Student: The target is UPF0147 protein JW754_03795, with this sequence: MTDKVKEAIELLEGILNDRGVPRNIKSSIEESMSTLNDPEESENVKLSTVISILDDASNDPNISLYARTKMWDVVSKLEELNR

The starting antibody Fv is: VH: QVQLVQSGAEVKKPGSSVKVSCKASGGSISLLRISWVRQAPGQGLEWMGWIVPLVGYANYAQKFQGRVIITADESSNTAYMELNSLKSEDTAVYYCAKEPIIIGPDGTLQFYDFIDIWGQGTMVTVSS VL: DIVLTQTPLSLPVSLGDQASISCRSSQSLLRSDGSSRLHWYLQKPGQSPKLLIYKASNRDSGVPDRFSGSGSGTDFTLKISRVEAEDLGVYFCSQSLVTMSSTFGAGTKLELK

Predicted complex (target, then binder):
């Protein structure tokens, strides 16, 4: 488990605890957590997959404004990690 | 059709700041995502960041984080880009550009994720 | 960062020639909806860029049908079936795979020779 994967997990756990984030977005976070914990995937694939899942969630036409900005922040931080 | 008109050329000294304006006409800036892209003389295009004025959210390319501030004023229908701590390498034409927005039936936003209209550009020259 | 590599960097043509410009991405640009987030712009001398093709193959309104885009994933091509004088300038590919970031290719200069 790399430091980058640990940071990503901590970031996503913070969002799971955010009361303003709706359930369907938390489901995308849970899918992302499963990806990060997969022992058979490389770090780069894990982070890229999670970025893709969460970026798709941020573009959902039914997402609230609050949740959208939260997803934008999360994706931005994950992009920085995946450098 | 929305049009983007930028402020005029500027000559700046190293260490100073520049603030370029981008006024929209033919539509509300609130319905847009405005990107800023620069082009050094004889060089390619470099994305700097964007703003969604409706929500007041700005995002910046990592290279410019901490030096660029992108804002919008809905009352004047104008977006702004301020670049601080100017260096000679910042000499470039600065473009604002827009993406179309789709507002869904429930009022939610969807973005096209491509630039469709560019402003005319603003030359910023940084020299001692 | 996603790197876009354009080839050639300079493409000399005669009017009436077919032209072909390549853009290769360091990672797949395919989104979950099946679209490839690769776009093409033309910048004529002294002008700002203008959109030609979005999402790999869709022509923007008013773009002549002599322009066509193709490709998916990592390899993309812009073709001009019959070059006209108004087509001269620098062509850029651009990617928007992740909404929070974007990059441009270095450009391909289409010029007379």
């Amino acid at each position: 488990m790399t430091d980058k994967v640990k940071e990503a997990i901590e970031l996503l756990e913070g969002i799971l605890n955010d009361r303003g984030v709706p359930r369907n977005i938390k489901s995308s976070i849970e899918e992302s957590m499963s990806t990060l914990n997969d022992p058979e995937e490389s770090e780069n694939v894990k982070l890229s997959t999670v970025i893709s899942i969460l970026d798709d969630a941020s573009n959902d036409p039914n997402i609230s404004l609050y949740a959208r900005t939260k997803m934008w922040d999360v994706v931005s931080k994950l992009e920085e990690l995946n450098r | 059709q929305v049009q983007l008109v930028q402020s005029g050329a500027e000559v700046k000294k190293p260490g100073s700041s520049v603030k370029v304006s981008c006024k929209a006409s033919g539509g509300s800036i609130s319905l847009l995502r405005i990107s800023w892209v620069r082009q050094a003389p004889g060089q390619g295009l470099e994305w700097m960041g964007w703003i969604v004025p409706l929500v007041g959210y700005a995002n910046y390319a990592q290279k410019f984080q901490g030096r660029v501030i992108i804002t919008a004023d809905e009352s004047s229908n104008t977006a702004y880009m301020e670049l601080n701590s100017l260096k000679s390498e910042d000499t470039a034409v600065y473009y604002c550009a827009k993406e179309p927005i789709i507002i869904g039936p429930d009022g939610t936003l969807q973005f096209y994720d491509f630039i469709d209209i560019w402003g005319q550009g603003t030359m910023v020259t940084v020299s001692s | 960062d996603i790197v876009l590599t354009q080839t050639p960097l300079s493409l000399p043509v005669s009017l009436g020639d077919q032209a072909s410009i390549s853009c290769r991405s360091s990672q797949s640009l395919l989104r979950s909806d099946g679209s490839s987030r690769l776009h093409w712009y033309l910048q004529k001398p002294g002008q700002s860029p203008k959109l030609l093709i979005y999402k790999a193959s869709n022509r923007d309104s008013g773009v002549p049908d002599r322009f066509s885009g193709s490709g998916s994933g990592t390899d993309f091509t812009l073709k001009i079936s019959r070059v006209e004088a108004e087509d001269l300038g620098v062509y850029f590919c651009s990617q928007s795979l992740v909404t929070m970031s974007s990059t441009f290719g270095a450009g391909t200069k289409l010029e007379l020779k």

Tutor: All the structures and binding effects here are computed predictions; none is measured.

Student: With sequential numbering, H: and L: for the binder's heavy and light chains, and no prefix for the target, the first step is H:T108D+H:D113K. Would it hurt the binder's grip?

Tutor: No, predicted binding holds about steady, so the starting design remains our template, the best design so far. In CDR-H3, one edit adds a negative charge and the other turns a negative charge positive. Neither design can be placed reliably on the target, so there are no trustworthy contacts to compare.

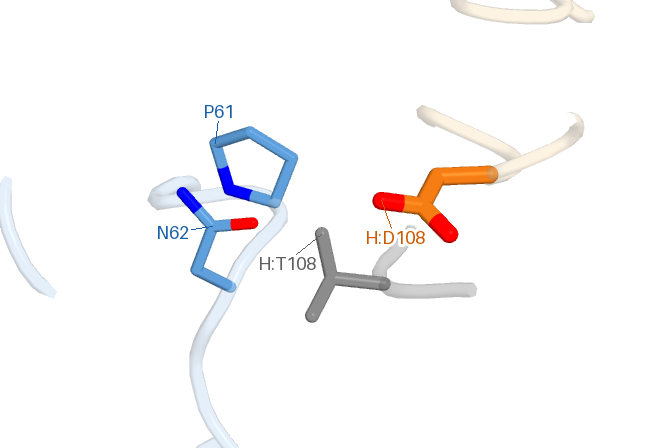
H:T108D near target Pro61 and Asn62, with the old binder laid onto the new pose, the old side chain gray, the new one orange and target residues blue. Each close-up shows one of several predicted models, with close polar atoms joined by dashes; the text counts only contacts that most of the models share.

Student: Does H:Y57D render the binder less effective?

Tutor: Yes, it is predicted to bind less well. A large aromatic side chain in CDR-H2 becomes a short acidic one. Losing the ring or adding the charge could be responsible, but the pose is too uncertain to say.

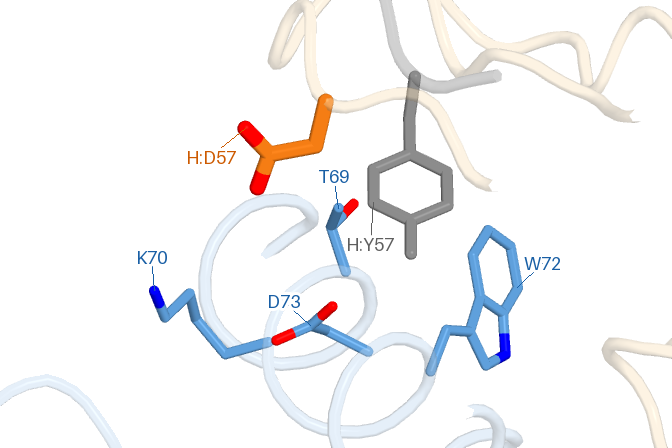
H:Y57D with target Thr69, Lys70, Trp72 and Asp73.

Student: Does H:Y57S+L:S32G compromise recognition of the target?

Tutor: Yes, modelled recognition suffers. H:Tyr57 shrinks to a small polar residue, while L:Ser32 in CDR-L1 gives way to flexible glycine. The binding geometry remains unsettled, and the effects of the two edits cannot be separated.

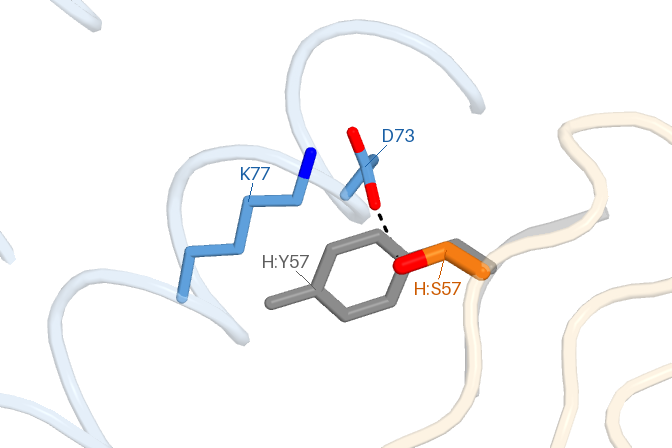
H:Y57S near target Asp73 and Lys77, with the old binder laid onto the new pose.

Student: Does H:D106R strengthen binding?

Tutor: No, computed binding stays about the same, and the template is unchanged. Reversing this CDR-H3 charge still leaves the binder without a well-defined position on the target.

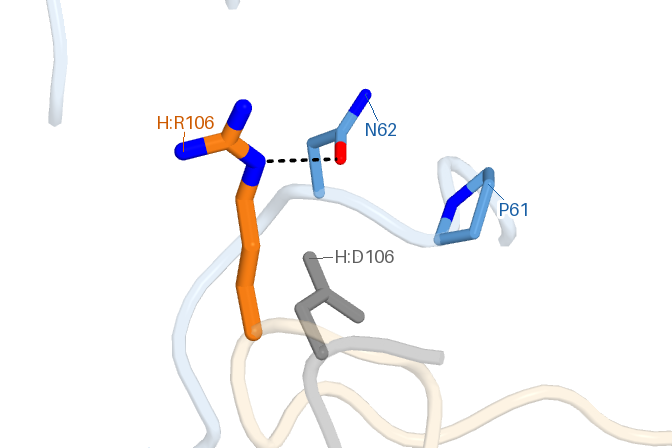
H:D106R with target Pro61 and Asn62.

Student: How would you tag H:V52I+L:T99V: better, worse or tie?

Tutor: Worse, by prediction. H:Val52 in CDR-H2 grows by a carbon, and L:Thr99 in CDR-L3 trades its hydroxyl for a methyl group, giving up side-chain hydrogen bonding. Without a dependable pose, contacts cannot explain the decline.

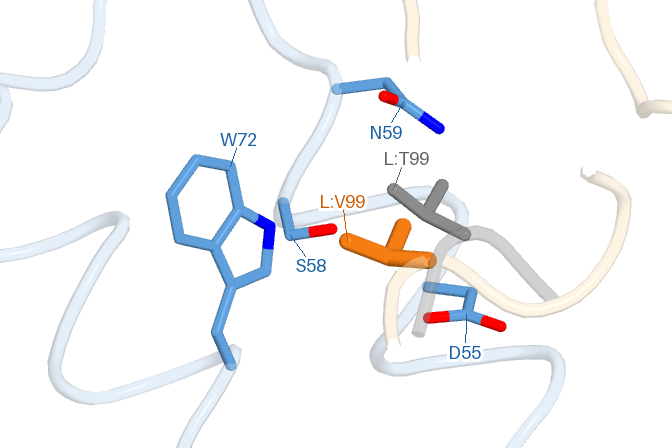
L:T99V with target Asp55, Ser58, Asn59 and Trp72.

Student: Would L:R31N hurt the grip on the target?

Tutor: Yes, it is expected to weaken binding. A long, positive side chain in CDR-L1 becomes shorter and neutral. That suggests charge or reach matters here, although no partner can be assigned with confidence.

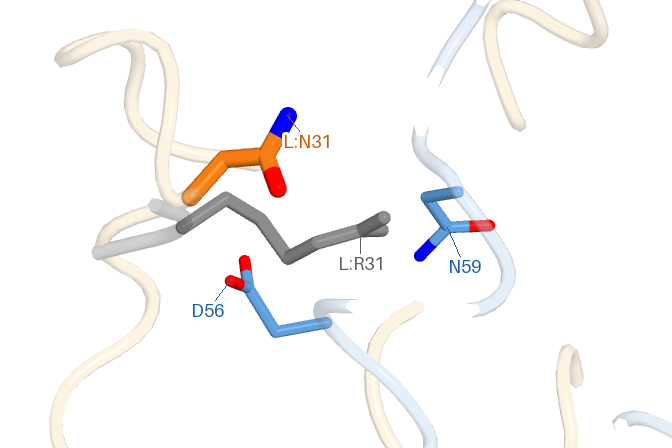
L:R31N near target Asp56 and Asn59, with the old binder laid onto the new pose.

Student: Does L:V98S make the binder less effective?

Tutor: Yes, less effective in the predictions. Serine replaces a branched, nonpolar side chain in CDR-L3 with a smaller, polar one. It may offer too little surface for packing, but the complex is too poorly defined to show that.

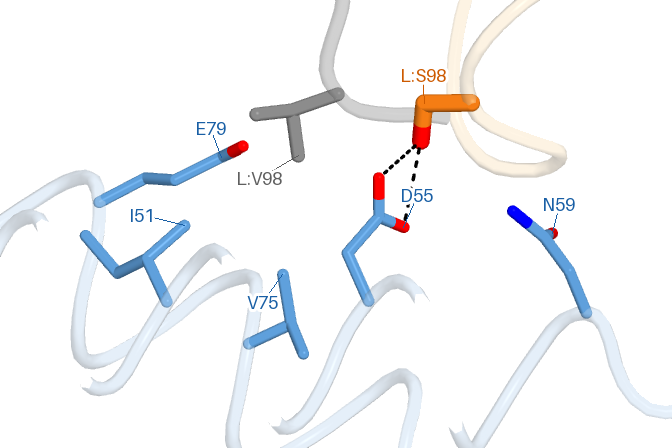
L:V98S with target Ile51, Asp55, Asn59, Val75 and Glu79.

Student: Is recognition compromised by H:Y57W+H:L109F?

Tutor: Yes, predicted recognition is poorer. Both edits add aromatic bulk, one in CDR-H2 and the other in CDR-H3. No reliable pose emerges, and neither edit can be blamed individually.

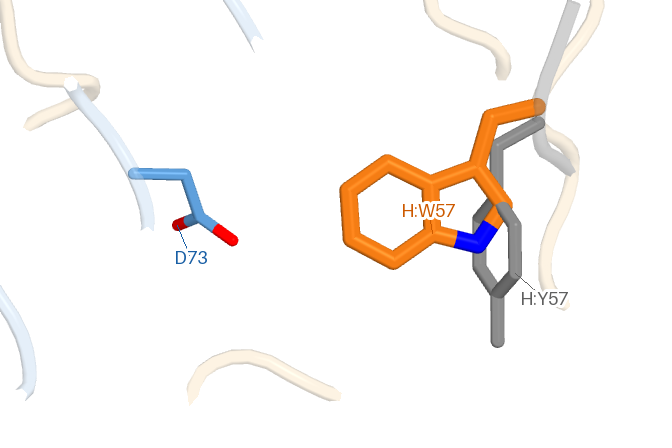
H:Y57W near target Asp73, with the old binder laid onto the new pose.

Student: Does H:Q110E+L:S32T strengthen binding?

Tutor: No, modelled binding gets weaker, so the starting design is still the template. An amide in CDR-H3 becomes an acid, and L:Ser32 gains a methyl group. With the placement still in doubt, the cause is unclear.

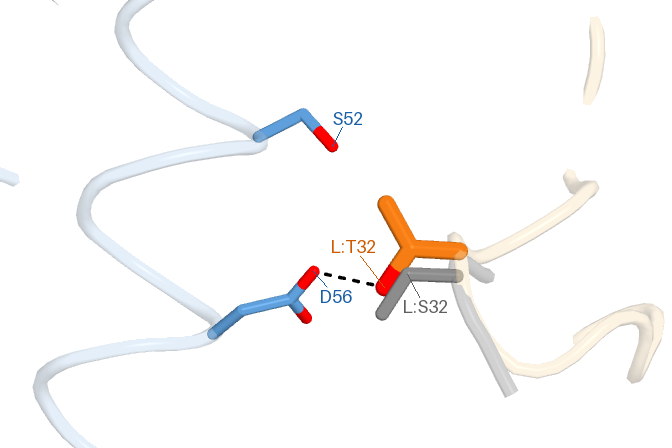
L:S32T with target Ser52 and Asp56.

Student: Better, worse or tie for L:V98R?

Tutor: Better, as computed, and this variant becomes the template. Where the valine design has no settled pose, this one does, with L:Arg98 resting against target Ile51. Arginine has a long hydrocarbon stem beneath its charged tip, so it may reach a surface that valine and serine cannot. Its charge could also suit the nearby acidic target residues, though no salt bridge is seen.

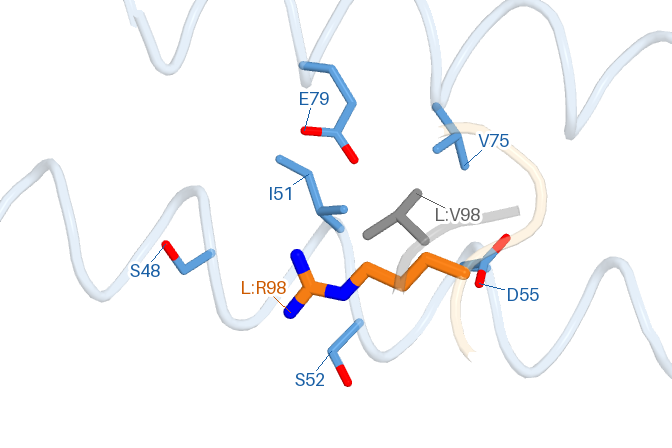
L:V98R with target Ser48, Ile51, Ser52, Asp55, Val75 and Glu79.

Student: Would H:L109I loosen this template's grip?

Tutor: No, it is predicted to improve it, and the edit is carried forward. Both leucine and isoleucine lie against target Leu65 and hydrogen-bond through their backbone to Arg68, so the contacts do not explain the gain. Isoleucine branches closer to the backbone and might help hold CDR-H3 in a useful shape.

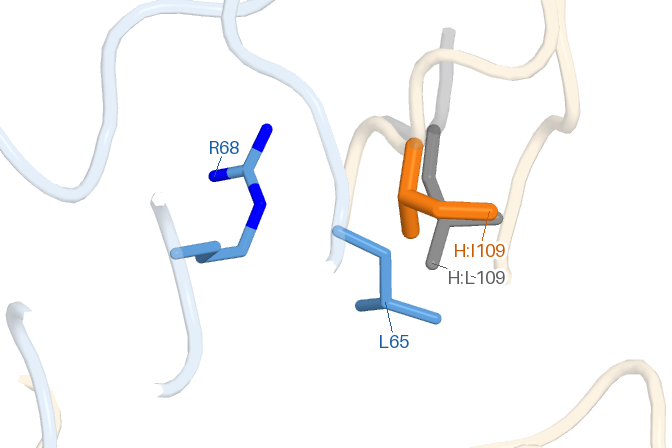
H:L109I with target Leu65 and Arg68.

Student: Does H:W50R render the binder less effective?

Tutor: No, it is about equally effective in the model, and the template keeps tryptophan. H:Trp50 in CDR-H2 packs against target Trp72, whereas arginine finds no lasting partner. Elsewhere, H:Phe111 loses contact with Arg68, while H:Thr108 meets Pro61 and L:Arg98 meets Asp55. Those gains may offset the losses.

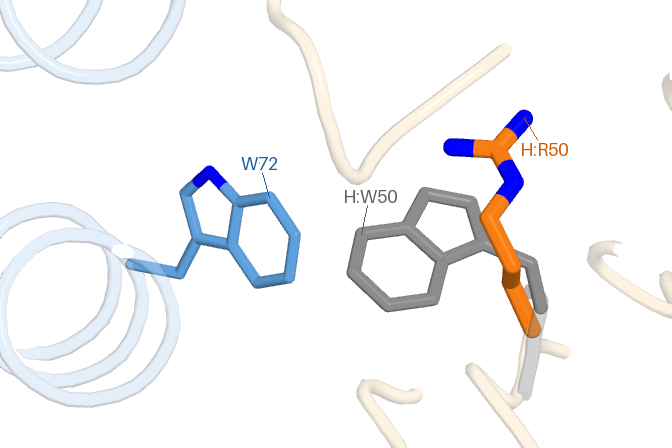
H:W50R with target Trp72.

Student: Does H:Y112T+H:D113H compromise recognition?

Tutor: No, predicted recognition improves greatly, and both CDR-H3 edits enter the template. Neither H:Tyr112 nor H:Thr112 keeps a steady hold on the target. H:Asp113 only grazes target Asn59, but H:His113 hydrogen-bonds to it. Removing a negative charge may also help near target Asp55 and Asp56.

Other contacts shift too. H:Tyr57 gains a hydrogen bond to Asp73, H:Thr108 moves from Asn62 to Pro61, H:Gln110 leaves Pro61, and H:Phe111 exchanges Arg68 for Leu65. It is tempting to credit histidine, but threonine could be reshaping the loop, so the gain belongs to the pair.

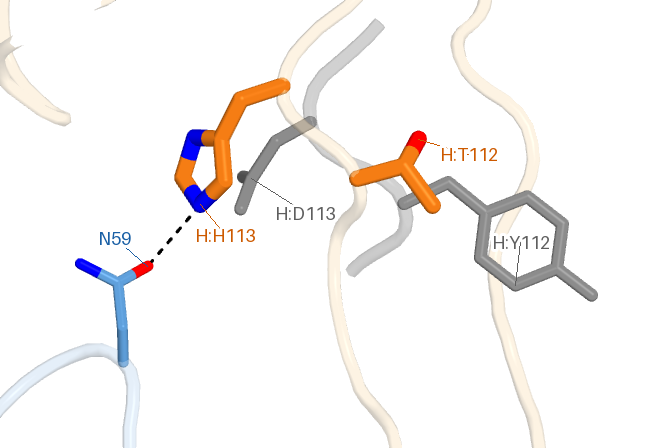
H:Y112T+H:D113H with target Asn59.

Student: Does L:S32N strengthen binding?

Tutor: No, expected binding is about the same, and serine stays. L:Ser32 just brushes target Asp56, while the longer asparagine forms a hydrogen bond with it. Polar groups give up bonds to water when they pair, which may be why the new bond brings no clear benefit.

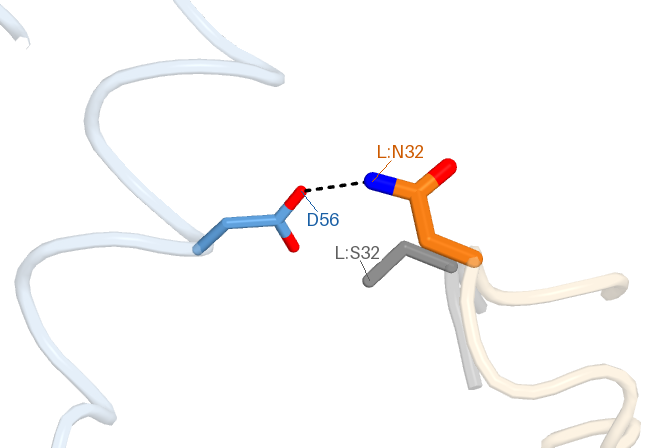
L:S32N with target Asp56.

Student: Which tag fits H:Y57R+H:F111S: better, worse or tie?

Tutor: Worse, by a large predicted margin. H:Tyr57 lies against target Thr69, Trp72 and Asp73, hydrogen-bonding to both the side chain and backbone of Asp73. Arginine keeps the Trp72 contact and forms a salt bridge with Asp73, but loses Thr69 and the backbone bond.

Meanwhile, H:Phe111 packs against Leu65 and Trp72, whereas serine only skims Asn59. L:Met100 also loses Val75, although H:Thr108 gains a hydrogen bond to the backbone of Pro61. The new polar contacts probably cannot replace so much aromatic packing, but this step does not show how the cost divides between the edits.

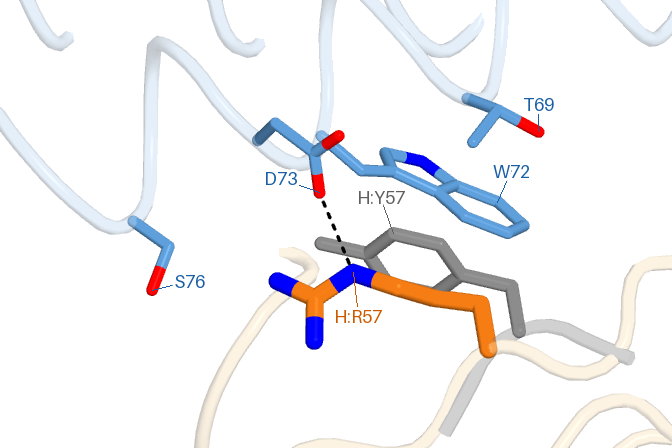
H:Y57R with target Thr69, Trp72, Asp73 and Ser76.

Student: Would H:Y57T hurt the binder's grip?

Tutor: Yes, computed binding weakens sharply. Tyrosine's packing against target Thr69, Trp72 and Asp73 disappears along with its hydrogen bonds, and threonine makes no stable contact. H:Phe111 regains Arg68, without rescuing the design. Threonine has a hydroxyl too, but it apparently sits too close to the backbone to reach Asp73.

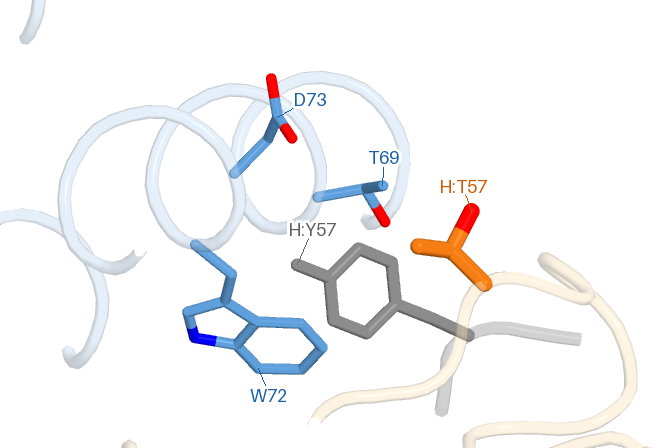
H:Y57T with target Thr69, Trp72 and Asp73.

Student: Does H:Y57H leave the binder less effective?

Tutor: Yes, though the predicted loss is smaller than with threonine. Histidine's ring still lies against target Thr69 and Trp72, but the contacts with Asp73 are gone. This suggests that a ring does part of the job, and that tyrosine's far-reaching hydroxyl supplies more. The template keeps H:Tyr57.

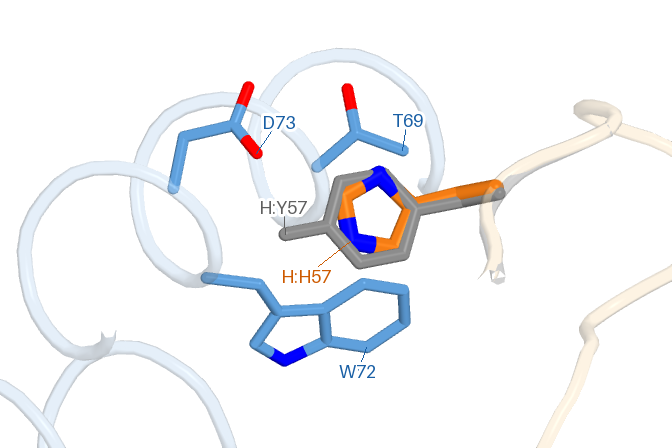
H:Y57H with target Thr69, Trp72 and Asp73.

Student: Which design is best overall?

Tutor: The one carrying L:V98R+H:L109I+H:Y112T+H:D113H. It has a confidently modelled interface and is predicted to bind far better than the start. Its sequence is: VH: QVQLVQSGAEVKKPGSSVKVSCKASGGSISLLRISWVRQAPGQGLEWMGWIVPLVGYANYAQKFQGRVIITADESSNTAYMELNSLKSEDTAVYYCAKEPIIIGPDGTIQFTHFIDIWGQGTMVTVSS VL: DIVLTQTPLSLPVSLGDQASISCRSSQSLLRSDGSSRLHWYLQKPGQSPKLLIYKASNRDSGVPDRFSGSGSGTDFTLKISRVEAEDLGVYFCSQSLRTMSSTFGAGTKLELK

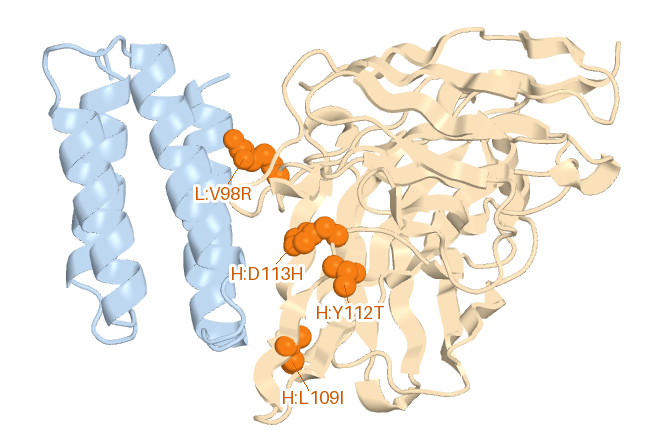
The whole final complex, with the target pale blue, the binder pale orange and the side chains that differ from the start as orange spheres.

Student: What does this target want from a binder?

Tutor: The predictions favor aromatic and nonpolar side chains over the helical surface around target Leu65, Thr69 and Trp72. H:Trp50, H:Val52, H:Tyr57, H:Phe111, L:Thr99 and L:Met100 surround Trp72, with the methionine extending to Val75 and Glu79. H:Leu54, H:Val55 and H:Phe111 cover Leu65. The clearest preference is for H:Tyr57, whose ring packs while its hydroxyl can reach Asp73.

Around target Asp55, Asp56 and Asn59, they favor positive charge and hydrogen bonding. L:Arg31 forms salt bridges with both aspartates, and L:Thr99 bonds to Asp55 and Asn59, which may explain the earlier setbacks involving those positions. The long L:Arg98 now rests against Ser52 and Asp55, and H:His113, favored together with H:Thr112, bonds to Asn59.

Nearby, isoleucine is preferred to leucine at H:109, whose backbone bonds to Arg68. H:Thr108 touches Pro61, and the framework residue H:Gln62, never varied, bonds to Arg83.

The predictions argue against replacing H:Tyr57, shortening L:Arg31 to a neutral residue, or trading the aromatic packing of H:Tyr57 and H:Phe111 together for polar contacts. They favor keeping packing and polar pairing side by side, since an added hydrogen bond or salt bridge does not by itself ensure a better design.